The target was a RelE/ParE family toxin from a type II toxin-antitoxin system of Alphaproteobacteria, possibly a single domain of it: MGYRFSEQALNDADALYQSSLDQFGPRAAERYFAFMLNAAQFAADHPLASPERTGSSIPLRVRYFGAHLLVYQTVEGGIVIQRIFHQNQDWFDLL

The starting binder was a 122-residue nanobody: EVQLQASGGGLVQAGGSLRLSCAASGSIIMFLYMAWYRQSPGKERELVAKSFTTGTEYADSVKGRFTISNDAAKNTVDLQMNSLKPEDTAVYYCNAFYLVRRGGRLRQEEVWGQGTQVTVSS

Modelled complex:
């Protein structure tokens, strides 16, 4: 099963990468980015392993990685990563 | 600009083998997947094999006969085709979906290679 990012998720990933680069340098940023991509692949391979979140008009699921999380939706053939948030954000309100 | 170059097609007798290779050129962050598709005259293009970072997927018609493999260091994906049959005759296309930075921004793009003809004679 595959995955893709929404446009907003690409923007979120950019912000995360840039923040990691600024705080921890390029090696750490690349490692964390790879960590995020592994979490995305896990969600794509096991799309129903994470519980569905309530309060949305479409079914959304969450996969945590490190201090962050992927918000994704199942689609035919895989998943779409809709957003990437820090776990300390009020991310549920931002959906 | 990212481009895919497919090679290894040709004419082979039934029961024979071919190895297709697809090399990507250009600067990318990583492949989300690389894949081989094929299209016979009068039929829709169909997936043959797809390679993700942590897994592979095959069409039922080629399972056990074809093996997809990738080499991230060389940015290549190969398709080893064994026990070829006349029904495997098709134009084979490699395809990639990848992450790249353009102008400092993260982008997600898809690219197709030119087809390579595989012909399996009886």
């Amino acid at each position: 099963m595959g995955y893709r990012f929404s446009e907003q998720a690409l923007n979120d990933a950019d912000a995360l990468y840039q923040s990691s680069l600024d705080q921890f340098g390029p090696r750490a940023a690349e490692r964390y980015f790879a960590f995020m991509l592994n979490a995305a692949q896990f969600a794509a391979d096991h799309p129903l392993a994470s519980p569905e979140r309530t309060g949305s008009s479409i079914p959304l699921r969450v996969r945590y990685f490190g201090a962050h999380l992927l918000v994704y939706q199942t689609v035919e053939g895989g998943i779409v990563i809709q957003r990437i948030f820090h776990q300390n954000q009020d991310w549920f309100d931002l959906l | 600009e990212v481009q895919l170059q497919a090679s290894g097609g040709g004419l082979v007798q039934a029961g024979g083998s071919l190895r297709l290779s697809c090399a990507a050129s250009g600067s990318i962050i990583m492949f989300l997947y690389m894949a081989w598709y094929r299209q016979s005259p009068g039929k829709e293009r169909e997936l043959v094999a797809k390679s993700f970072t942590t897994g592979t997927e095959y069409a039922d018609s080629v399972k056990g006969r074809f093996t997809i493999s990738n080499d991230a260091a060389k940015n290549t994906v190969d398709l080893q085709m064994n026990s070829l049959k006349p029904e495997d005759t098709a134009v084979y296309y490699c395809n990639a979906f990848y992450l790249v930075r353009r102008g400092g921004r993260l982008r997600q793009e898809e690219v197709w290679g030119q087809g390579t003809q595989v012909t399996v004679s009886s």

Residues are numbered sequentially along each chain, without an antibody numbering scheme. All structures were computed, and whether a change raised or lowered binding was a prediction that no experiment checked.

The site combined a strand near the toxin's N terminus with neighbouring helices. In CDR3 of the nanobody, Phe97 and Gln108 lay along the target's Arg4, and Gln108 hydrogen-bonded to the backbone of target Phe5. Leu99 and Leu106 covered a hydrophobic patch formed by the target's Phe5, Leu10, Phe33 and Leu37, while Arg105 formed a salt bridge with target Asp14. In CDR1, Ile29, Met30 and Leu32 met the target's Phe33, Leu37 and Tyr3 respectively, and Phe52 of CDR2 rested against the toxin's first two residues. Each mutant was built on the best design so far, the incumbent, and compared with it.

The first mutant combined L99F and L106V, and computed binding fell sharply. Both CDR3 leucines had sat on the target's hydrophobic patch, and one became bulkier while the other became shorter. No reliable binding arrangement emerged, so a poorer fit could only be inferred. The starting design remained the incumbent.

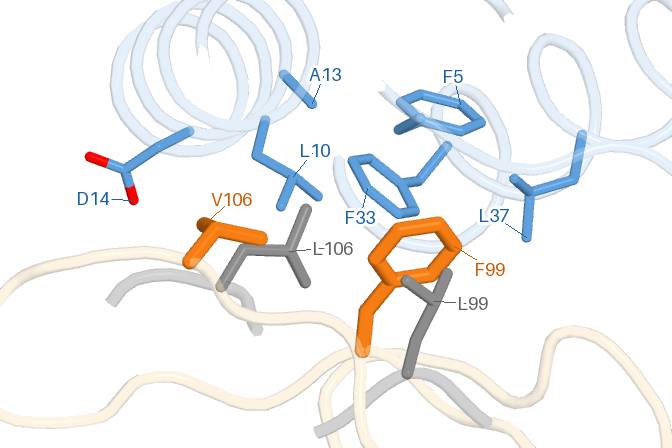
L99F and L106V near target Phe5, Leu10, Phe33 and Leu37, with old side chains in gray, new ones in orange and target residues in blue. The close-ups each come from a single predicted structure, whose polar contacts are dashed; the text goes by what most predictions agree on, which may be fewer bonds.

T53N with R101Y came out ahead in the prediction. In CDR3, Arg101 had only grazed the target's Tyr17 and Glu30, whereas Tyr101 lay against target Asp14 and Tyr17 and hydrogen-bonded to Asp14 and Gln18. A ring bearing a hydroxyl can supply both packing and polar contacts. Position 53 in CDR2 stayed marginal, so the tyrosine was the likelier contributor, though it was not tested alone. Both changes entered the incumbent.

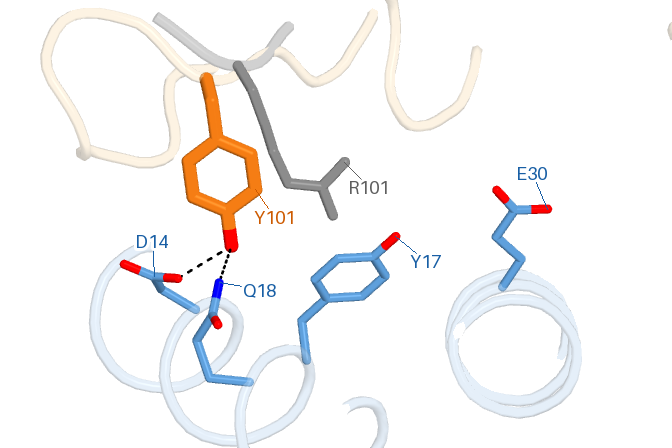
R101Y beside target Asp14, Tyr17, Gln18 and Glu30.

The pair F52L and Y101L was predicted to destabilize the complex. Binder Leu52 touched target Gln41, as the phenylalanine now did in the incumbent. Binder Leu101, however, hardly reached target Asp14 and Gln18, and its side chain could not hydrogen-bond to them. That loss plausibly outweighed small gains elsewhere, and neither change was kept.

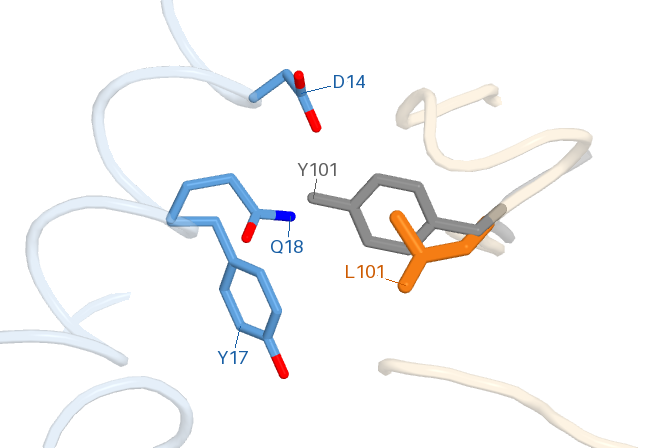
Y101L with target Asp14, Tyr17 and Gln18.

L99Q and R105N together were expected to hurt badly, and the mutant could not be placed on the target with confidence. Binder Arg105 had by now only a glancing contact with target Asn11, but Leu99 had rested on target Phe33. Putting a polar amide into that hydrophobic patch seemed the more probable cost.

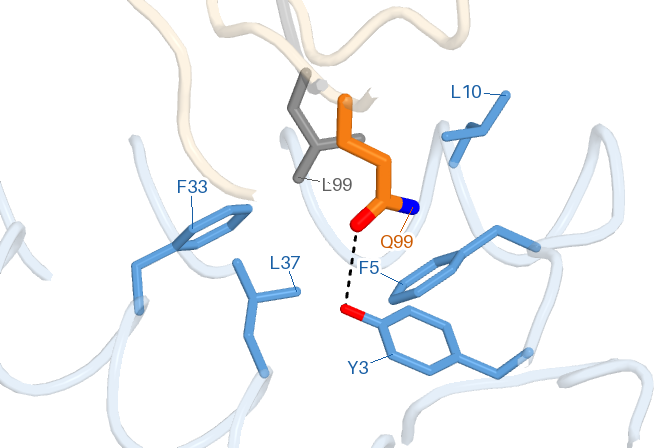
L99Q among target Tyr3, Phe5, Leu10, Phe33 and Leu37.

With F52K and N53T, both in CDR2, computed binding went up. Lys52 preserved the contact with target Gln41 and added a salt bridge to target Asp45, a natural pairing for a long chain with a positive tip. The restored Thr53 settled against target Asn38 and hydrogen-bonded to it, where the asparagine had only skimmed the surface. Neighbouring Thr54 also gained a hydrogen bond to target Asp45. The loop appeared to suit this polar helix face better, and the mutant became the incumbent.

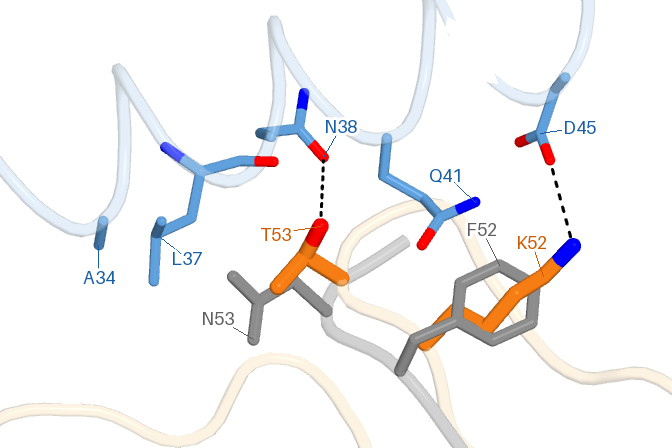
N53T and F52K facing target Ala34, Leu37, Asn38, Gln41 and Asp45.

Combining T53D with R105K put the design behind in the prediction. Binder Asp53 lost the threonine's hydrogen bond and close fit to target Asn38, and Lys105 found no lasting partner. Since position 105 had contributed little contact, the disturbance in CDR2 was the easier explanation.

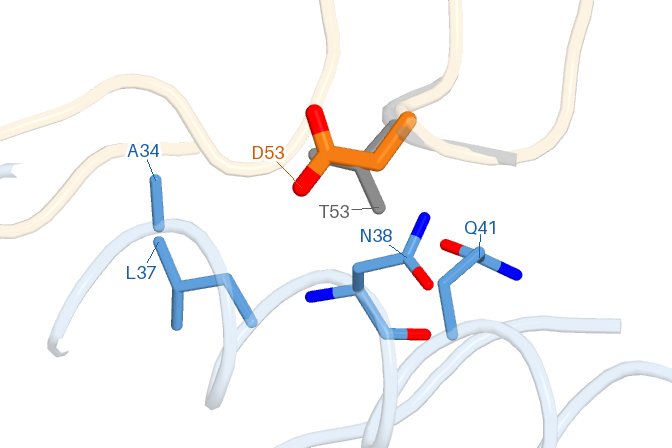
T53D near target Ala34, Leu37, Asn38 and Gln41.

The adjacent changes T53G and T54V were predicted to weaken the complex. Together they removed both hydroxyls from this part of CDR2. Gly53 scarcely met target Asn38, and although Val54 reached that residue and bonded to it through its backbone, it gave up the threonine's contacts with target Gln41, Phe42 and Asp45. Valine resembles threonine in shape but could not replace its hydrogen bond to the aspartate.

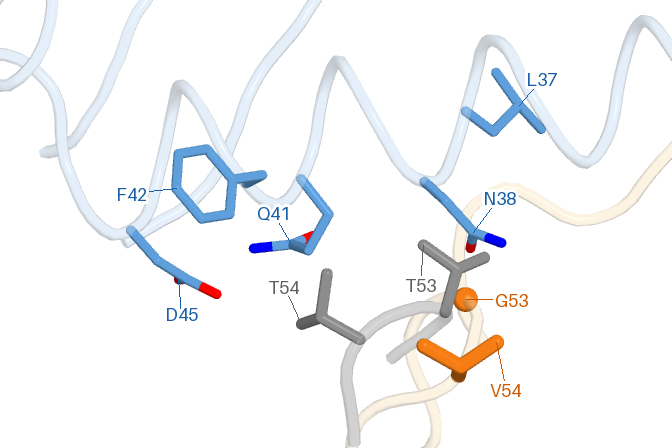
T54V and T53G beside target Leu37, Asn38, Gln41, Phe42 and Asp45.

Computed binding went down with R105Y and Q108E. Binder Tyr105 did not engage the target. Glu108 kept the hydrogen bond to the backbone of target Phe5 but lost contact with Leu10, and a salt bridge between binder Arg107 and target Glu7 disappeared. A negative charge may have been unwelcome so close to the hydrophobic patch, even with target Arg4 alongside.

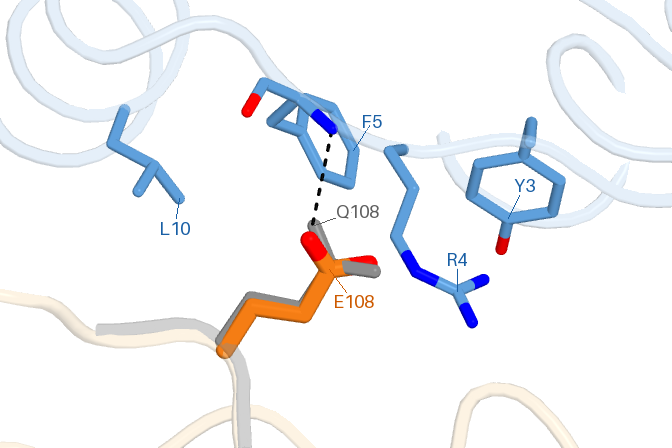
Q108E with target Tyr3, Arg4, Phe5 and Leu10.

A mutant carrying K52F and L99F came out far behind in the prediction. The binder's Phe52 could not form the salt bridge to target Asp45, and Thr54 lost its hydrogen bond to the same residue. Phe99 actually touched more of the target than leucine had, adding Phe5, Leu10 and Met36. That wider contact did not make up for the loss in CDR2, and the larger ring may itself have fitted poorly.

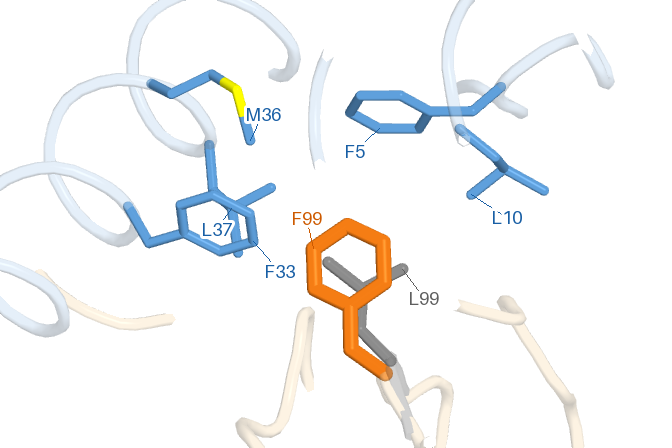
L99F among target Phe5, Leu10, Phe33, Met36 and Leu37.

I29P with K52G was predicted to destabilize the complex severely. In CDR1, Ile29 had lain against target Tyr17 and Phe33, but proline held neither, and neighbouring Met30 came away from target Ala34 and Leu37. Glycine left nothing at binder position 52 to reach target Gln41 or Asp45. Two loops thus lost contact at once, and both substitutions may also have altered backbone shape.

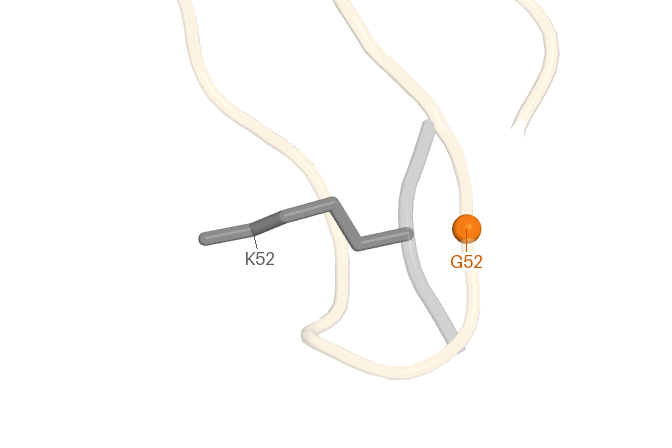
K52G, with the old binder laid onto the new pose and no target residue close enough to be drawn.

The changes L32A and L106F were expected to hurt. Binder Ala32 still touched target Tyr3, though with a smaller side chain. Phe106 left target Leu10 and reached Tyr17, while binder Leu99 lost target Phe33 and Tyr101 lost Asp14. The larger ring may have displaced its CDR3 neighbours, a cost that new contacts, including a salt bridge from binder Arg105 to target Asp14, apparently did not repay.

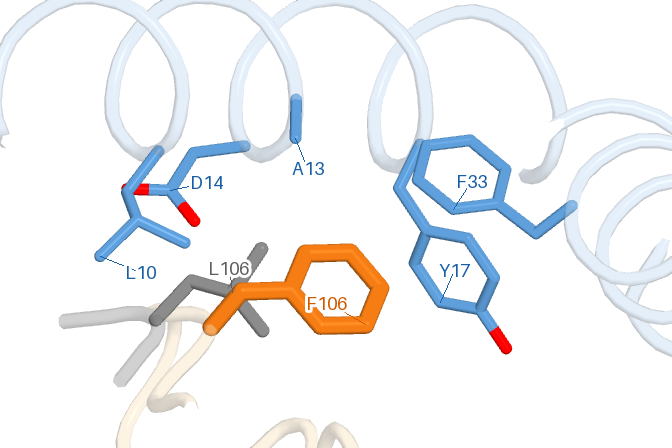
L106F beside target Leu10, Ala13, Asp14, Tyr17 and Phe33.

When L99F was paired with Y101W, computed binding dropped steeply. Binder Phe99 again spread further across the hydrophobic patch. Trp101 kept contact with target Tyr17 but lacked the tyrosine's hydrogen bonds to Asp14 and Gln18. Phenylalanine at position 99 had now accompanied a large predicted loss with three different partners, which cast suspicion on it without isolating its effect.

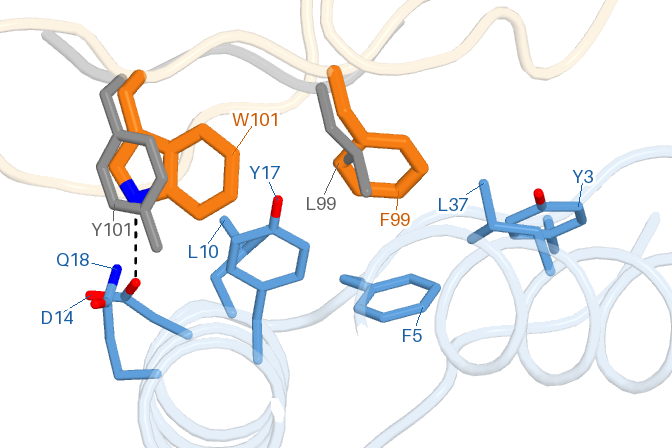
L99F and Y101W with target Tyr3, Phe5, Leu10, Asp14, Tyr17, Gln18 and Leu37.

Y101N and Q108I left the design far behind in the prediction, with no trustworthy model of the complex. Asparagine was probably too short to span the distance from binder position 101 to target Asp14 and Gln18. Isoleucine at 108 lacked a side-chain amide to offer the backbone of target Phe5. Either could have loosened CDR3.

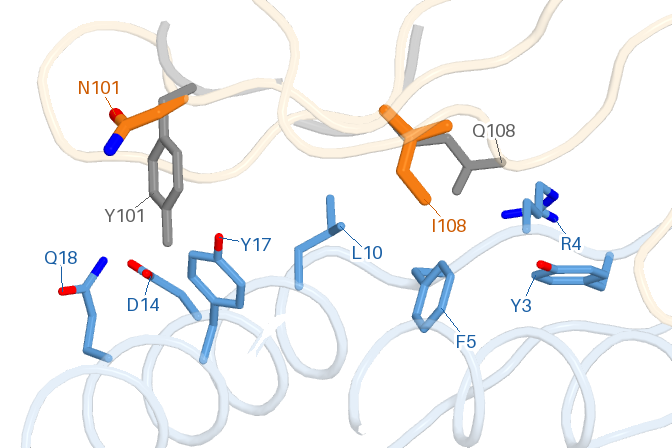
Q108I and Y101N, with the mutant laid onto the earlier design's pose near target Tyr3, Arg4, Phe5, Leu10, Asp14, Tyr17 and Gln18.

T53N with R107H was predicted to destabilize the complex. Binder Asn53 kept the contacts with target Asn38 and even added a hydrogen bond to the backbone of Leu37. His107, shorter than arginine and usually uncharged, lost the salt bridge to target Glu7 and only brushed Leu10. The contacts pointed to position 107 as the likelier cause.

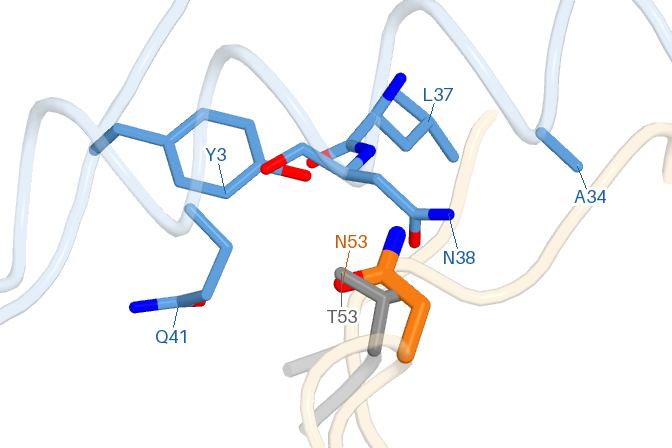
T53N near target Tyr3, Ala34, Leu37, Asn38 and Gln41.

Y101R and R107K left computed binding essentially unchanged. Binder Lys107 preserved the salt bridge to target Glu7, and Arg101 traded the tyrosine's packing and hydrogen bonds for a salt bridge to target Asp14. Arginine had made no such bridge in the starting design, so its value seemed to depend on its surroundings. With no clear gain, the incumbent stood.

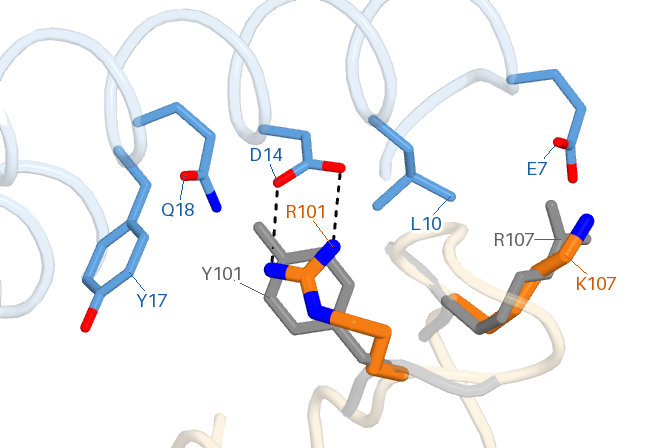
Y101R and R107K with target Glu7, Leu10, Asp14, Tyr17 and Gln18.

The combination of Y101E and Q108Y was expected to hurt greatly, and its position on the target was too uncertain to interpret. Glutamate at binder position 101 would have faced the like charge of target Asp14. Tyrosine at 108 would have put a bulky ring where glutamine had fitted against the target's strand.

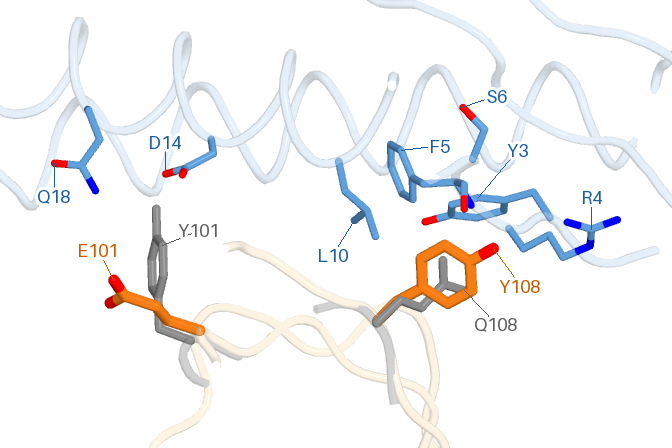
Q108Y and Y101E, with the mutant laid onto the earlier design's pose near target Tyr3, Arg4, Phe5, Ser6, Leu10, Asp14 and Gln18.

Two changes in CDR1, I29R and Y33F, were predicted to stabilize the complex. Arg29 gave up the isoleucine's contact with target Tyr17 but stayed against target Phe33 and added a salt bridge to target Glu30. Its long chain could cover a hydrophobic surface while its charged end reached the acid. The binder's own residue 33 had no persistent contact before or after, so the arginine was the more evident contributor, although an effect within the nanobody could not be excluded. Both changes passed into the incumbent.

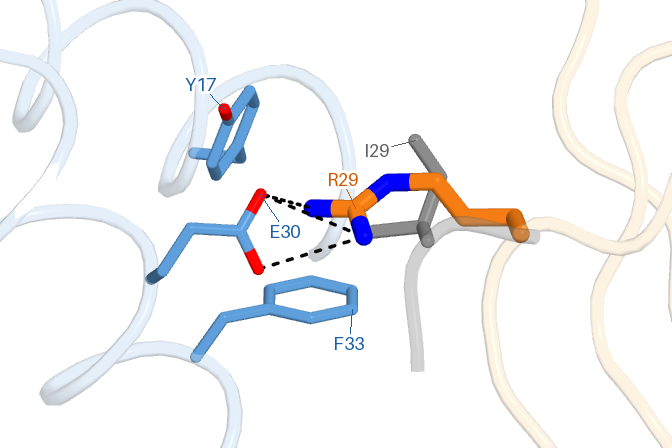
I29R beside target Tyr17, Glu30 and Phe33.

With F33W and Y101N, computed binding went down. The binder's Trp33 made only slight contact with target Gln41, while Asn101 lost the tyrosine's packing and hydrogen bond to target Asp14 and found no replacement. A polar group evidently needed enough reach to be useful there.

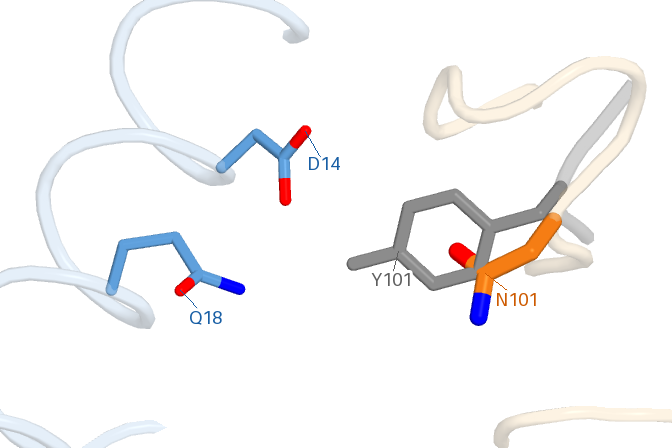
Y101N with target Asp14 and Gln18.

K52W and Q108M came out far behind in the prediction, and no dependable binding mode was found. Tryptophan removed the binder's positive charge opposite target Asp45, and methionine removed the amide beside the backbone of target Phe5. The loss could not be divided between them.

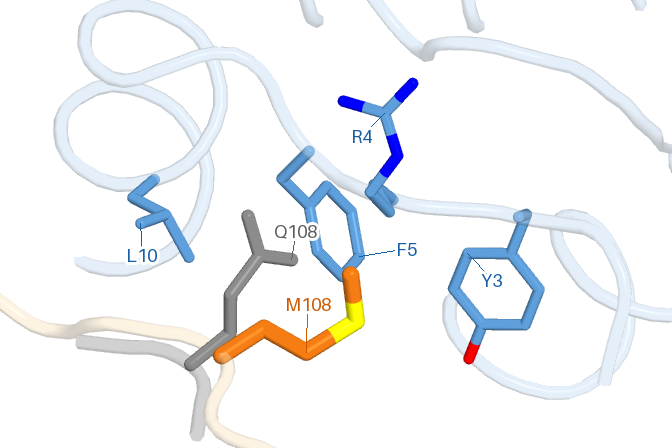
Q108M, with the mutant laid onto the earlier design's pose near target Tyr3, Arg4, Phe5 and Leu10.

The best design overall was the incumbent formed by I29R and Y33F. It differed from the start by I29R, Y33F, F52K and R101Y, had a confidently modelled interface, and came out far ahead of the starting nanobody in predicted binding.

Its sequence was: EVQLQASGGGLVQAGGSLRLSCAASGSIRMFLFMAWYRQSPGKERELVAKSKTTGTEYADSVKGRFTISNDAAKNTVDLQMNSLKPEDTAVYYCNAFYLVYRGGRLRQEEVWGQGTQVTVSS

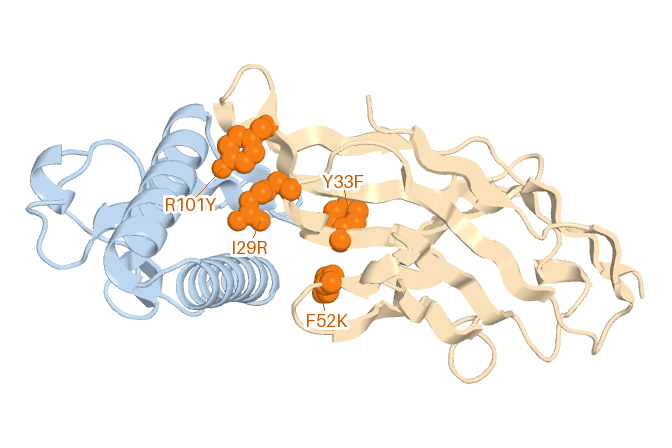
The whole final complex, with the target in pale blue, the binder in pale orange and side chains that differ from the start as orange spheres.

Because changes came in pairs, the preferences at single positions remained inferences. The predictions favored a binder that covered the target's Tyr3, Phe5, Leu10, Phe33 and Leu37 with medium-sized hydrophobic side chains: methionine at 30 and leucine at 32, 99 and 106. Along the target's strand they favored Phe97 against Arg4 and glutamine at 108, bonded to the backbone of Phe5. Around this core, they favored positive side chains opposite the target's acids: Arg29 at Glu30, Lys52 at Asp45, and arginine or lysine at 107 at Glu7. The binder's Thr53 and Thr54 supplied hydrogen bonds to target Asn38 and Asp45, and position 101 was best served by a side chain able to reach and bond with target Asp14, either tyrosine or, in one setting, arginine.

The predictions went against mutants that put aromatic rings at binder positions 99 or 106, a polar group at 99, or acids at 53, 101 or 108. They also disfavored those that removed the charge at 52 or 107, shortened the side chain at 101, or replaced Gln108. Touching more of the target was not enough, and the favored designs kept the hydrophobic core intact while matching the polar groups around it.